# Mutations at the interface of a nanobody and an alpha/beta hydrolase

Target, an alpha/beta hydrolase from Xanthomonadales: MRGFAMGMLARRFQAAGFRTKVFEYASLAHGADRSAERLGESLRQLSDGGGAVHLVGHSLGGLVALLATVDQSLPGRTICLGSPLLGSEAARRVAKFASWTMGESGDRLIAGLDHWRGPREVGVIAGRLPYGLAQVLGGFGDDNDGTVRVAETQLPGIQDHLVLPASHSGLVFSQDVANASVGFLRTGRFAFGSR

Starting nanobody (numbered sequentially along the chain): QVQLQESGGGLVQAGGSLRLSCKASGIPLIGADVTWYRQAPGKERELVALIDEARQTSTVDSVKGRFTISRDNVQNTVYLEMNNLKPEDTAVYYCNALFELFGIDYWGQGTQVTVSS

Co-folded model of the target and the binder:
């Protein structure tokens, strides 16, 4: 399923003139930090051809993308879609009774980051349709995509932030998200209609 | 323990109908993207239908209009309604539940669907 959903997003970037490659996690055997090391190695290889290599990460993948690029200056922009960059309340609640379901990324998901200090310009898109895991975890009480709160995506130091009417998985399927993402990759700002 | 269990498969005549179920235990499906796959003998596994946490659905063209995916979050179950079945729908049908936040998915064991002419 991850490959199918990311393939749809990749086709939209391809239609906008980007060449795309999907980076997949092997399994639960790798935590977020180890996945970031592997992504960093792939980025160095791709950058040998010259030019910028952009990153788009969904959910945990956005956190992985930031971890992979915080200490390296290879050119490109990064977009995080519905990523709990400041830490995940959903992950914290699951850890109380079902931590085995979180895999090795659980501690990083709970902790998050405090500030973006890497060289890349980072854009973040959050969703505000609250359908998902939060419905059985007791809700959040503020804008969220059903899994990740908007507040959890507002990492200090990022270049731009946008909220759209999408659920957590809906961020990957949304044409509006894809269009805004293309705008950010091109200009460093989200190209939303009110501009 | 997290477990997905498919049921509802069997032998049916062409033009018939079946309803597959994917019931989860050990984790609520409400936060998952659930996908039905199928694999016929000698062929690669292929996606059939998907439903996300907001109940948005997608189906492949070969089953569009014949198969409907739905979810019942109270029963922790996802269904595949299969109508107007054809012999080429014969396969083992698998359920996959993906939890994007954790980067983890779970698979069921599969249920056989056989459509005779």
């Amino acid at each position: 399923m991850r490959g199918f959903a990311m393939g749809m997003l990749a086709r939209r970037f391809q239609a906008a003139g980007f060449r795309t490659k999907v980076f997949e996690y092997a399994s639960l055997a790798h935590g977020a930090d180890r996945s970031a090391e592997r992504l960093g190695e792939s980025l160095r290889q791709l950058s040998d051809g010259g030019g910028a290599v952009h990153l788009v990460g969904h959910s945990l993948g956005g956190l992985v993308a930031l971890l992979a690029t915080v200490d390296q200056s290879l050119p490109g922009r990064t977009i995080c879609l519905g990523s709990p960059l400041l830490g995940s309340e959903a992950a914290r609640r699951v850890a109380k009774f079902a931590s085995w379901t979180m895999g090795e990324s659980g501690d990083r998901l709970i902790a998050g980051l405090d500030h973006w200090r890497g060289p890349r310009e980072v854009g973040v898109i959050a969703g505000r349709l609250p359908y998902g895991l939060a419905q059985v975890l007791g809700g959040f009480g503020d804008d969220n995509d059903g899994t990740v709160r908007v507040a959890e995506t507002q990492l200090p130091g990022i270049q731009d932030h946008l909220v759209l009417p999408a659920s957590h998985s809906g961020l990957v399927f949304s044409q509006d998200v894809a269009n805004a993402s293309v705008g950010f990759l091109r200009t460093g700002r989200f190209a939303f209609g009110s501009r | 323990q997290v477990q997905l269990q498919e049921s509802g498969g069997g032998l049916v005549q062409a033009g018939g109908s079946l309803r597959l179920s994917c019931k989860a235990s050990g984790i609520p499906l409400i936060g998952a993207d659930v996908t039905w796959y199928r694999q016929a003998p000698g062929k690669e596994r292929e996606l059939v239908a998907l439903i996300d946490e907001a109940r948005q659905t997608s189906t492949v063209d070969s089953v569009k209009g014949r198969f409907t995916i739905s979810r019942d979050n109270v029963q922790n179950t996802v269904y595949l309604e299969m109508n107007n079945l054809k012999p080429e729908d014969t396969a083992v049908y698998y359920c996959n539940a993906l939890f994007e936040l954790f980067g983890i998915d779970y698979w069921g064991q599969g249920t056989q669907v056989t459509v005779s002419s």

All structures and binding changes here were predicted by a computational model, not measured.

## CDR2 and CDR1

All told, the Glu53 to Gln mutant was predicted to bind no differently from the starting design, which remained the current lead. In CDR2, Glu53 had touched target Tyr131, Gly132 and Ser167 and hydrogen-bonded to His168 and Ser169. Gln retained only Gly132 and a bond to Ser169, suggesting that the charge was dispensable.

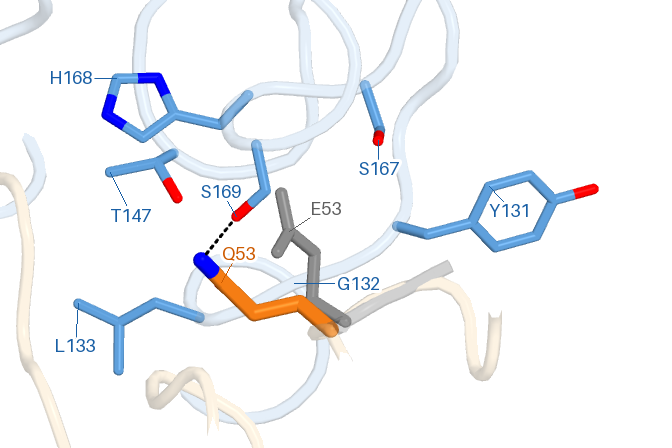
Glu53 to Gln near target Gly132, His168 and Ser169, with the old side chain gray, the new one orange and target residues blue. In every panel, a dashed line is a polar contact in that particular model; some don't hold up in repeat predictions, and the text doesn't count them.

Introduced together into CDR2, Glu53 to Gln, Gln56 to Glu and Ser58 to Phe were a predicted improvement for binding, and this mutant became the current lead. Gln53 hydrogen-bonded to target Thr147 and Ser169, position 56 still had no stable contact, and Phe58 lay against target Phe4, which Ser had only grazed. Since Gln53 alone was neutral, the gain probably required at least one of the other mutations, but neither was isolated.

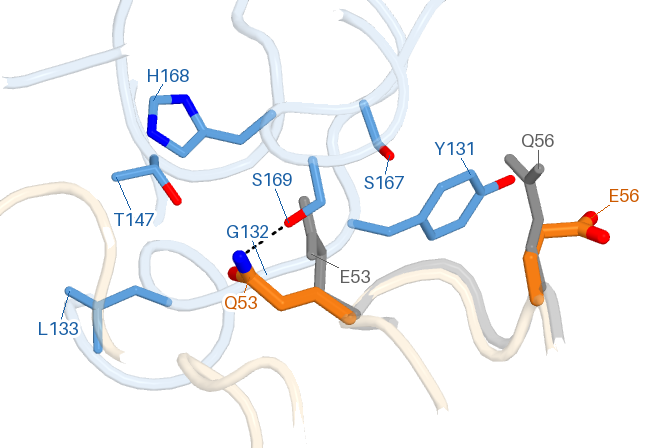
Glu53 to Gln and Gln56 to Glu, with target Gly132, Thr147, Ser167 and Ser169.

Against the current lead, the Ile30 to Arg mutant lost on predicted affinity. Both side chains at this CDR1 position rested on target Gln135 and Val136, so the contacts did not explain the loss. A charged group may simply be a poorer neighbor for valine.

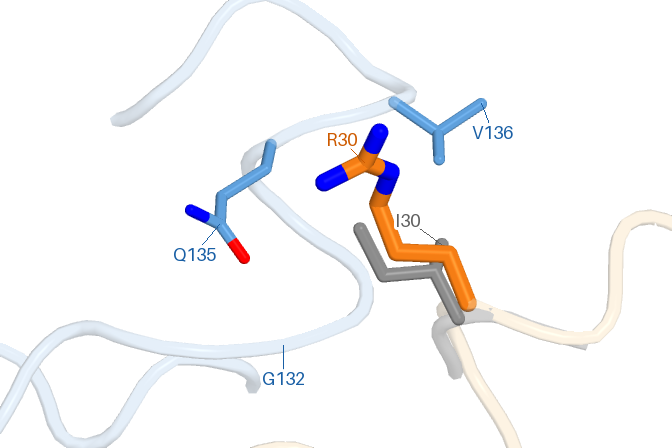
Ile30 to Arg beside target Gln135 and Val136.

## CDR3 positions 100 and 102

The Glu100 to Val mutant performed better in the model and took over as the current lead. Glu100 had formed a salt bridge with target Arg2, touched His58 and bonded through its backbone to Ser59. Val instead sat against target His168, while binder Leu101 lost its own backbone bond to Ser59. Burying a carboxylate may have cost more than the salt bridge repaid.

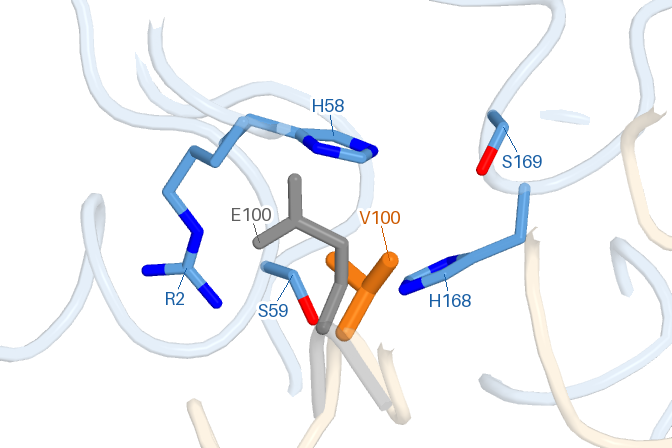
Glu100 to Val among target Arg2, His58, Ser59 and His168.

Overall, the Phe102 to Leu mutant was predicted to bind more weakly. The ring had occupied a hydrophobic pocket lined by target Ala91, Val94, Met102 and Leu109. Leu reached only the methionine and probably left the pocket underfilled.

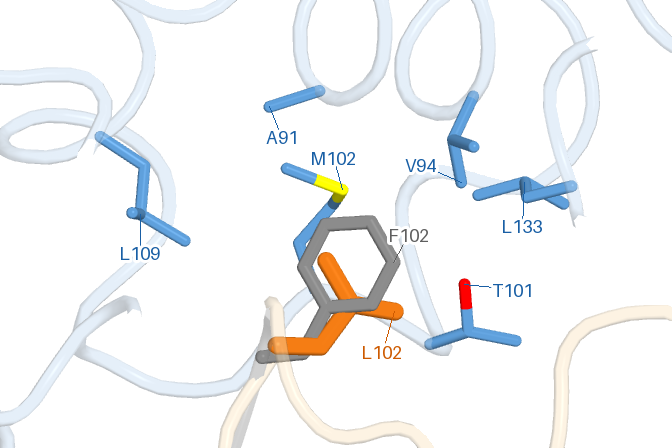
Phe102 to Leu with target Ala91, Val94, Met102 and Leu109.

## Combinations across the loops

Introduced together, Ile30 to Arg, Leu101 to Asn and Asp105 to Thr were a large setback for predicted binding. The mutant could not be placed reliably on the target, so its contacts were unknown. In the current lead, Leu101 of CDR3 lay against target Pro84, Leu109 and Thr147, a largely nonpolar site that may suit Asn poorly, while Asp105 had no stable partner. Arg30 had already been unfavorable alone, but the further loss could not be assigned.

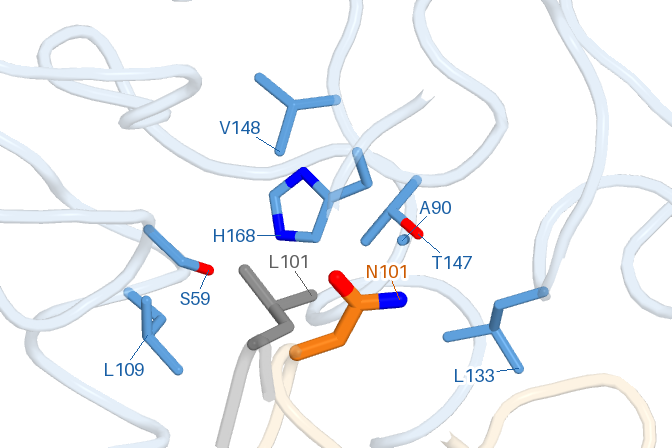
Leu101 to Asn, laid onto the earlier design's pose, near target Ala90, Leu109 and Thr147.

Against the current lead, the mutant combining Pro28 to Ile, Phe102 to Ile and Tyr106 to Val lost heavily on predicted affinity. It too lacked a trustworthy bound structure. Pro28 in CDR1 had made no consistent contact, Tyr106 in CDR3 had only brushed target Thr101, and Phe102 had filled its pocket. Lost packing or altered loop shape could have contributed.

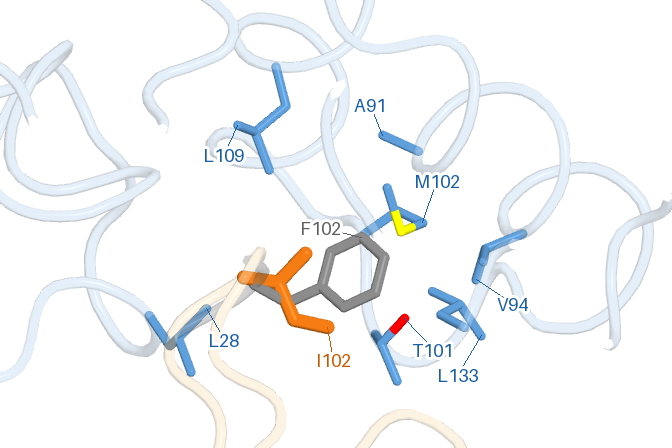
Phe102 to Ile with target Ala91, Val94, Met102 and Leu109.

The mutant carrying Leu50 to Tyr, Ala54 to Tyr and Leu98 to Tyr performed far worse in the model than the current lead. No dependable binding mode emerged. In CDR2, Leu50 had contacted target Met1 and Phe173, and Ala54 had skimmed Tyr131 and Ser167. Leu98 in CDR3 had lain against target Met1 and Arg2. The added rings may have crowded the interface, though none was tested alone.

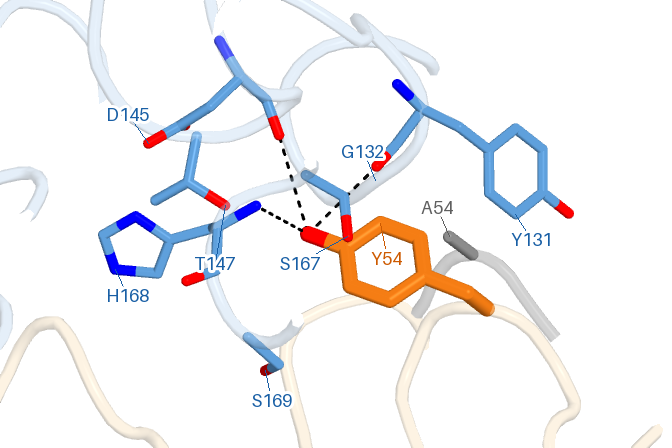
Ala54 to Tyr near target Tyr131, Gly132 and Ser167.

## CDR1 position 33

All told, the Asp33 to Ser mutant was predicted to bind far more weakly. Like Asp, Ser touched target Met1 and hydrogen-bonded to Ser169, so its own contacts did not account for the drop. Elsewhere the interface shifted: binder Gln53 lost a bond to the backbone of target Leu133, and binder Val100 moved from His168 to His58.

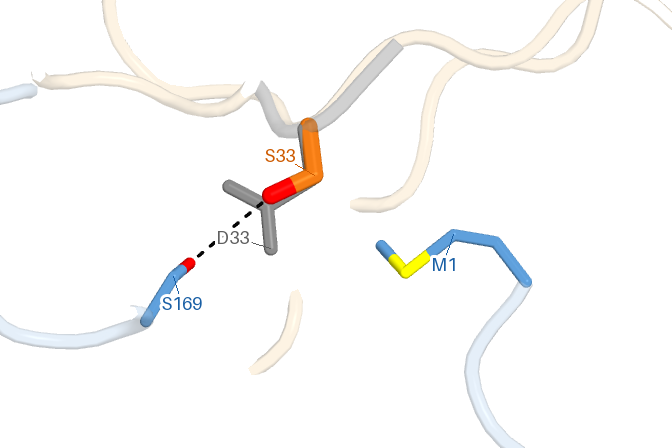
Asp33 to Ser beside target Met1 and Ser169.

Introduced at the same position, Asp33 to Gln was a major setback for predicted binding. Contacts with target Met1 and Ser169 again survived, but binder Gln53 lost its bonds to Leu133 and Thr147. A new salt bridge from binder Asp105 to target Arg2 did not compensate. Both replacements were neutral and polar, which suggested that Asp's charge or exact geometry mattered more than hydrogen bonding as such.

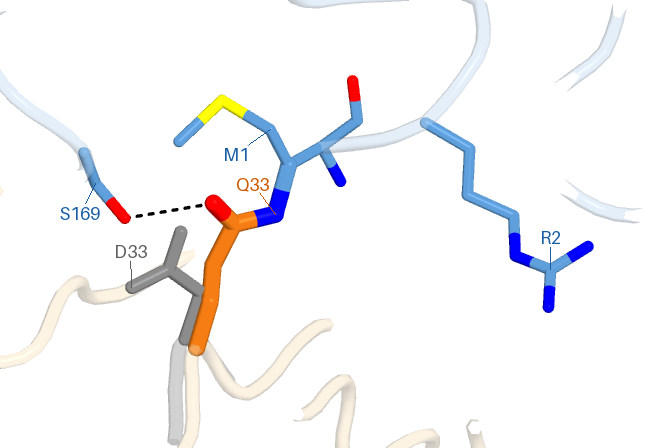
Asp33 to Gln with target Met1, Arg2 and Ser169.

## CDR3 at His168 and the hydrophobic pocket

Against the current lead, the Val100 to Arg mutant lost on predicted affinity. Arg gave up Val's contact with target His168, touched His58, and hydrogen-bonded to Ser169 and, through its backbone, to Ser59. With both Glu and Arg faring worse than Val despite their polar contacts, this site appeared to prefer a compact, uncharged side chain.

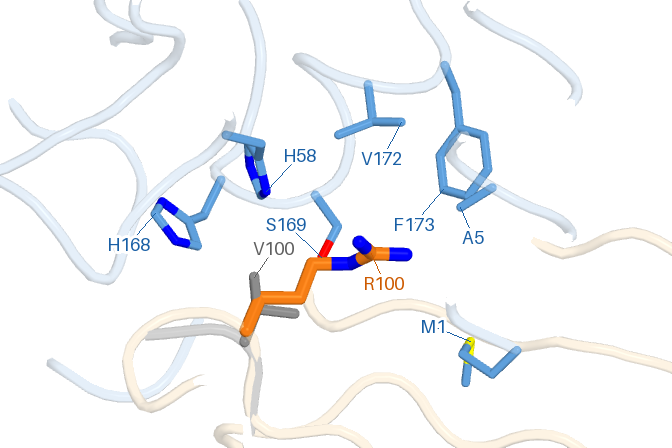
Val100 to Arg among target His58, His168 and Ser169.

On its own, the Phe102 to Ile mutant performed worse in the model than the current lead. Ile held on to target Met102 and Leu109 but not Ala91 or Val94, although binder Leu101 picked up Ala90 and Ala91. As with Leu, hydrophobicity seemed insufficient without a ring's reach. The loss was milder than when Ile102 accompanied Ile28 and Val106, so those mutations probably contributed there.

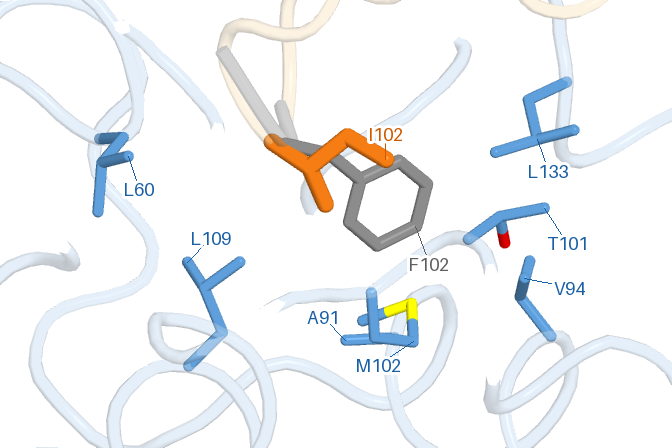
Phe102 to Ile among target Ala91, Val94, Met102 and Leu109.

On balance, the Phe102 to Trp mutant was predicted to bind about as well as the current lead, and Phe was kept. Trp retained target Val94 and Met102 and exchanged Ala91 and Leu109 for Thr101, to whose backbone it hydrogen-bonded. The pocket appeared to accept either aromatic side chain, with no benefit from the larger one.

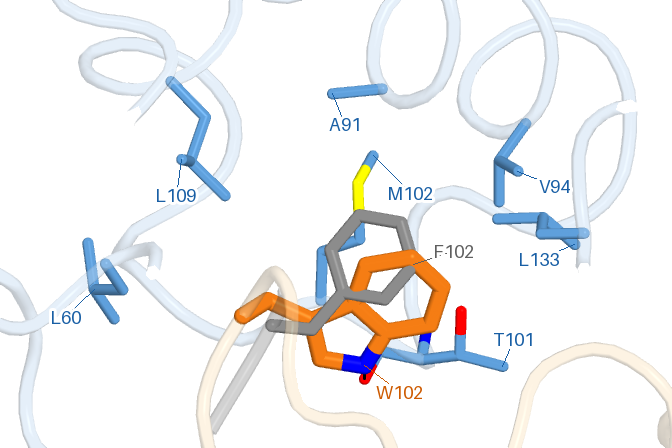
Phe102 to Trp with target Val94, Thr101, Met102 and Leu109.

## CDR2 positions 52 and 53

Introduced into CDR2, Asp52 to Leu was a predicted improvement for binding, and the mutant became the current lead. Asp had touched target Ser169 without a hydrogen bond, whereas Leu reached both Ser169 and Phe173. Binder Phe58 also moved from target Phe4 to Phe173. Replacing an unpaired charge with a nonpolar group probably strengthened a hydrophobic cluster around that ring.

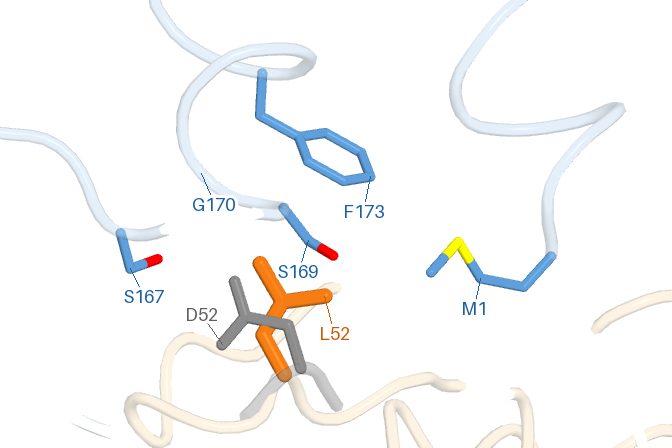
Asp52 to Leu beside target Ser169 and Phe173.

Against the new lead, the Gln53 to Val mutant lost by a wide margin on predicted affinity. Val still touched target Gly132 but could not reproduce Gln's hydrogen bonds to Thr147 and the Leu133 backbone. Binder Pro28 and Leu50 also lost contact with target Val136 and Phe173, respectively. Given the earlier tie between Glu and Gln, the position seemed to need a long polar side chain, charged or not.

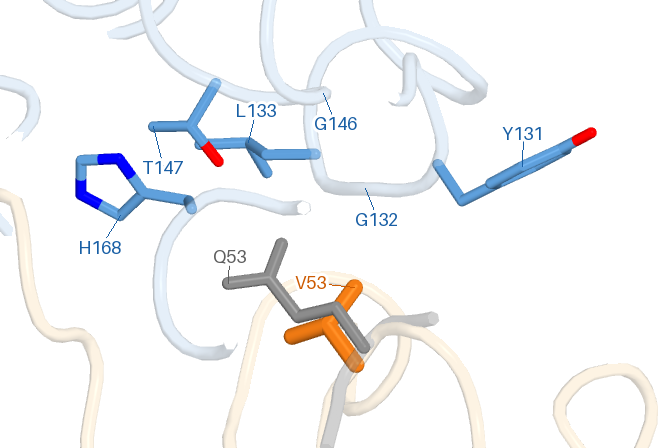
Gln53 to Val near target Gly132, Leu133 and Thr147.

## CDR3 positions 98 and 101

The Leu98 to Asp mutant performed on par with the current lead in the model and was not carried forward. Leu had rested on target Met1 and Arg2. Asp left Met1 and formed a salt bridge with Arg2, while binder Val100 lost contact with target His168. The new ion pair apparently just offset the lost packing.

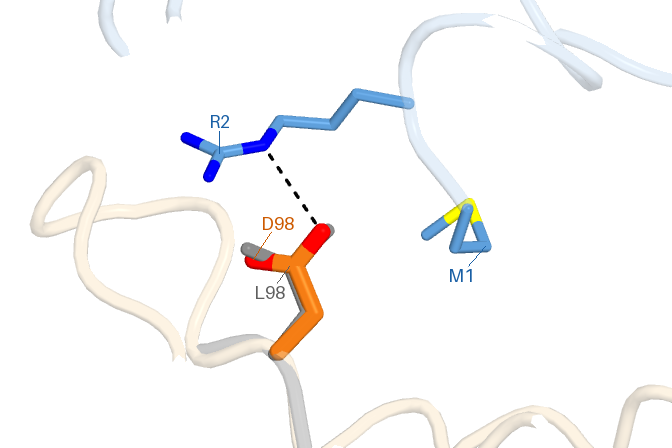
Leu98 to Asp beside target Met1 and Arg2.

All told, the Leu101 to Phe mutant was predicted to bind more weakly. Phe kept Leu's contacts with target Pro84, Leu109 and Thr147 and added Ser88, Ala91 and Val148. However, binder Gln53 lost its bond to Thr147, and binder Pro28 and Leu50 again parted from Val136 and Phe173. The bulkier side chain may have gained local contact by disturbing the fit of the other loops.

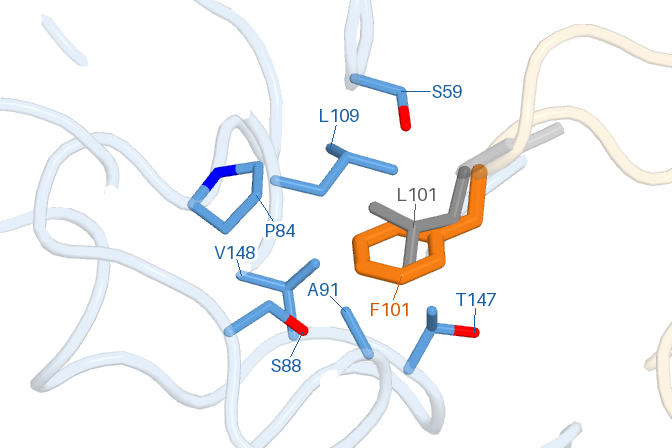
Leu101 to Phe among target Pro84, Ala91, Leu109, Thr147 and Val148.

## What the target favored

The best design combined Asp52 to Leu, Glu53 to Gln, Gln56 to Glu, Ser58 to Phe and Glu100 to Val. It was predicted to bind far better than the starting nanobody, with a confidently modelled interface in which Glu56 now hydrogen-bonded to target Ser167.

Its sequence: QVQLQESGGGLVQAGGSLRLSCKASGIPLIGADVTWYRQAPGKERELVALILQARETFTVDSVKGRFTISRDNVQNTVYLEMNNLKPEDTAVYYCNALFVLFGIDYWGQGTQVTVSS

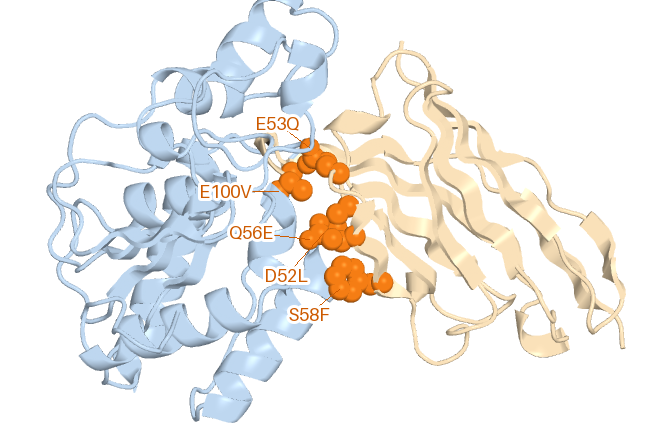
The whole final complex, with the target pale blue, the binder pale orange and side chains that differ from the start as orange spheres.

The predictions favored nonpolar side chains of the right size at the hydrophobic sites. Binder position 102 needed an aromatic ring, Phe or Trp, for the pocket around target Val94 and Met102. Leu suited position 101 against target Pro84 and Leu109, Val suited position 100 against His168, and Ile suited position 30 against Val136. Leu52 joined binder Leu50 and Phe58 around target Phe173.

The most sensitive polar positions were binder Asp33, next to target Met1 and Ser169, and position 53, where Gln reached target Leu133 and Thr147. Position 98 tolerated either Leu or Asp against target Arg2.

The predictions argued against Arg at position 30, Ser or Gln at 33, Asp at 52, Val at 53, a long charged side chain at 100, Phe at 101, and Leu or Ile at 102. Salt bridges and added contacts were no guarantee of stronger predicted binding, especially when the rest of the interface shifted with them.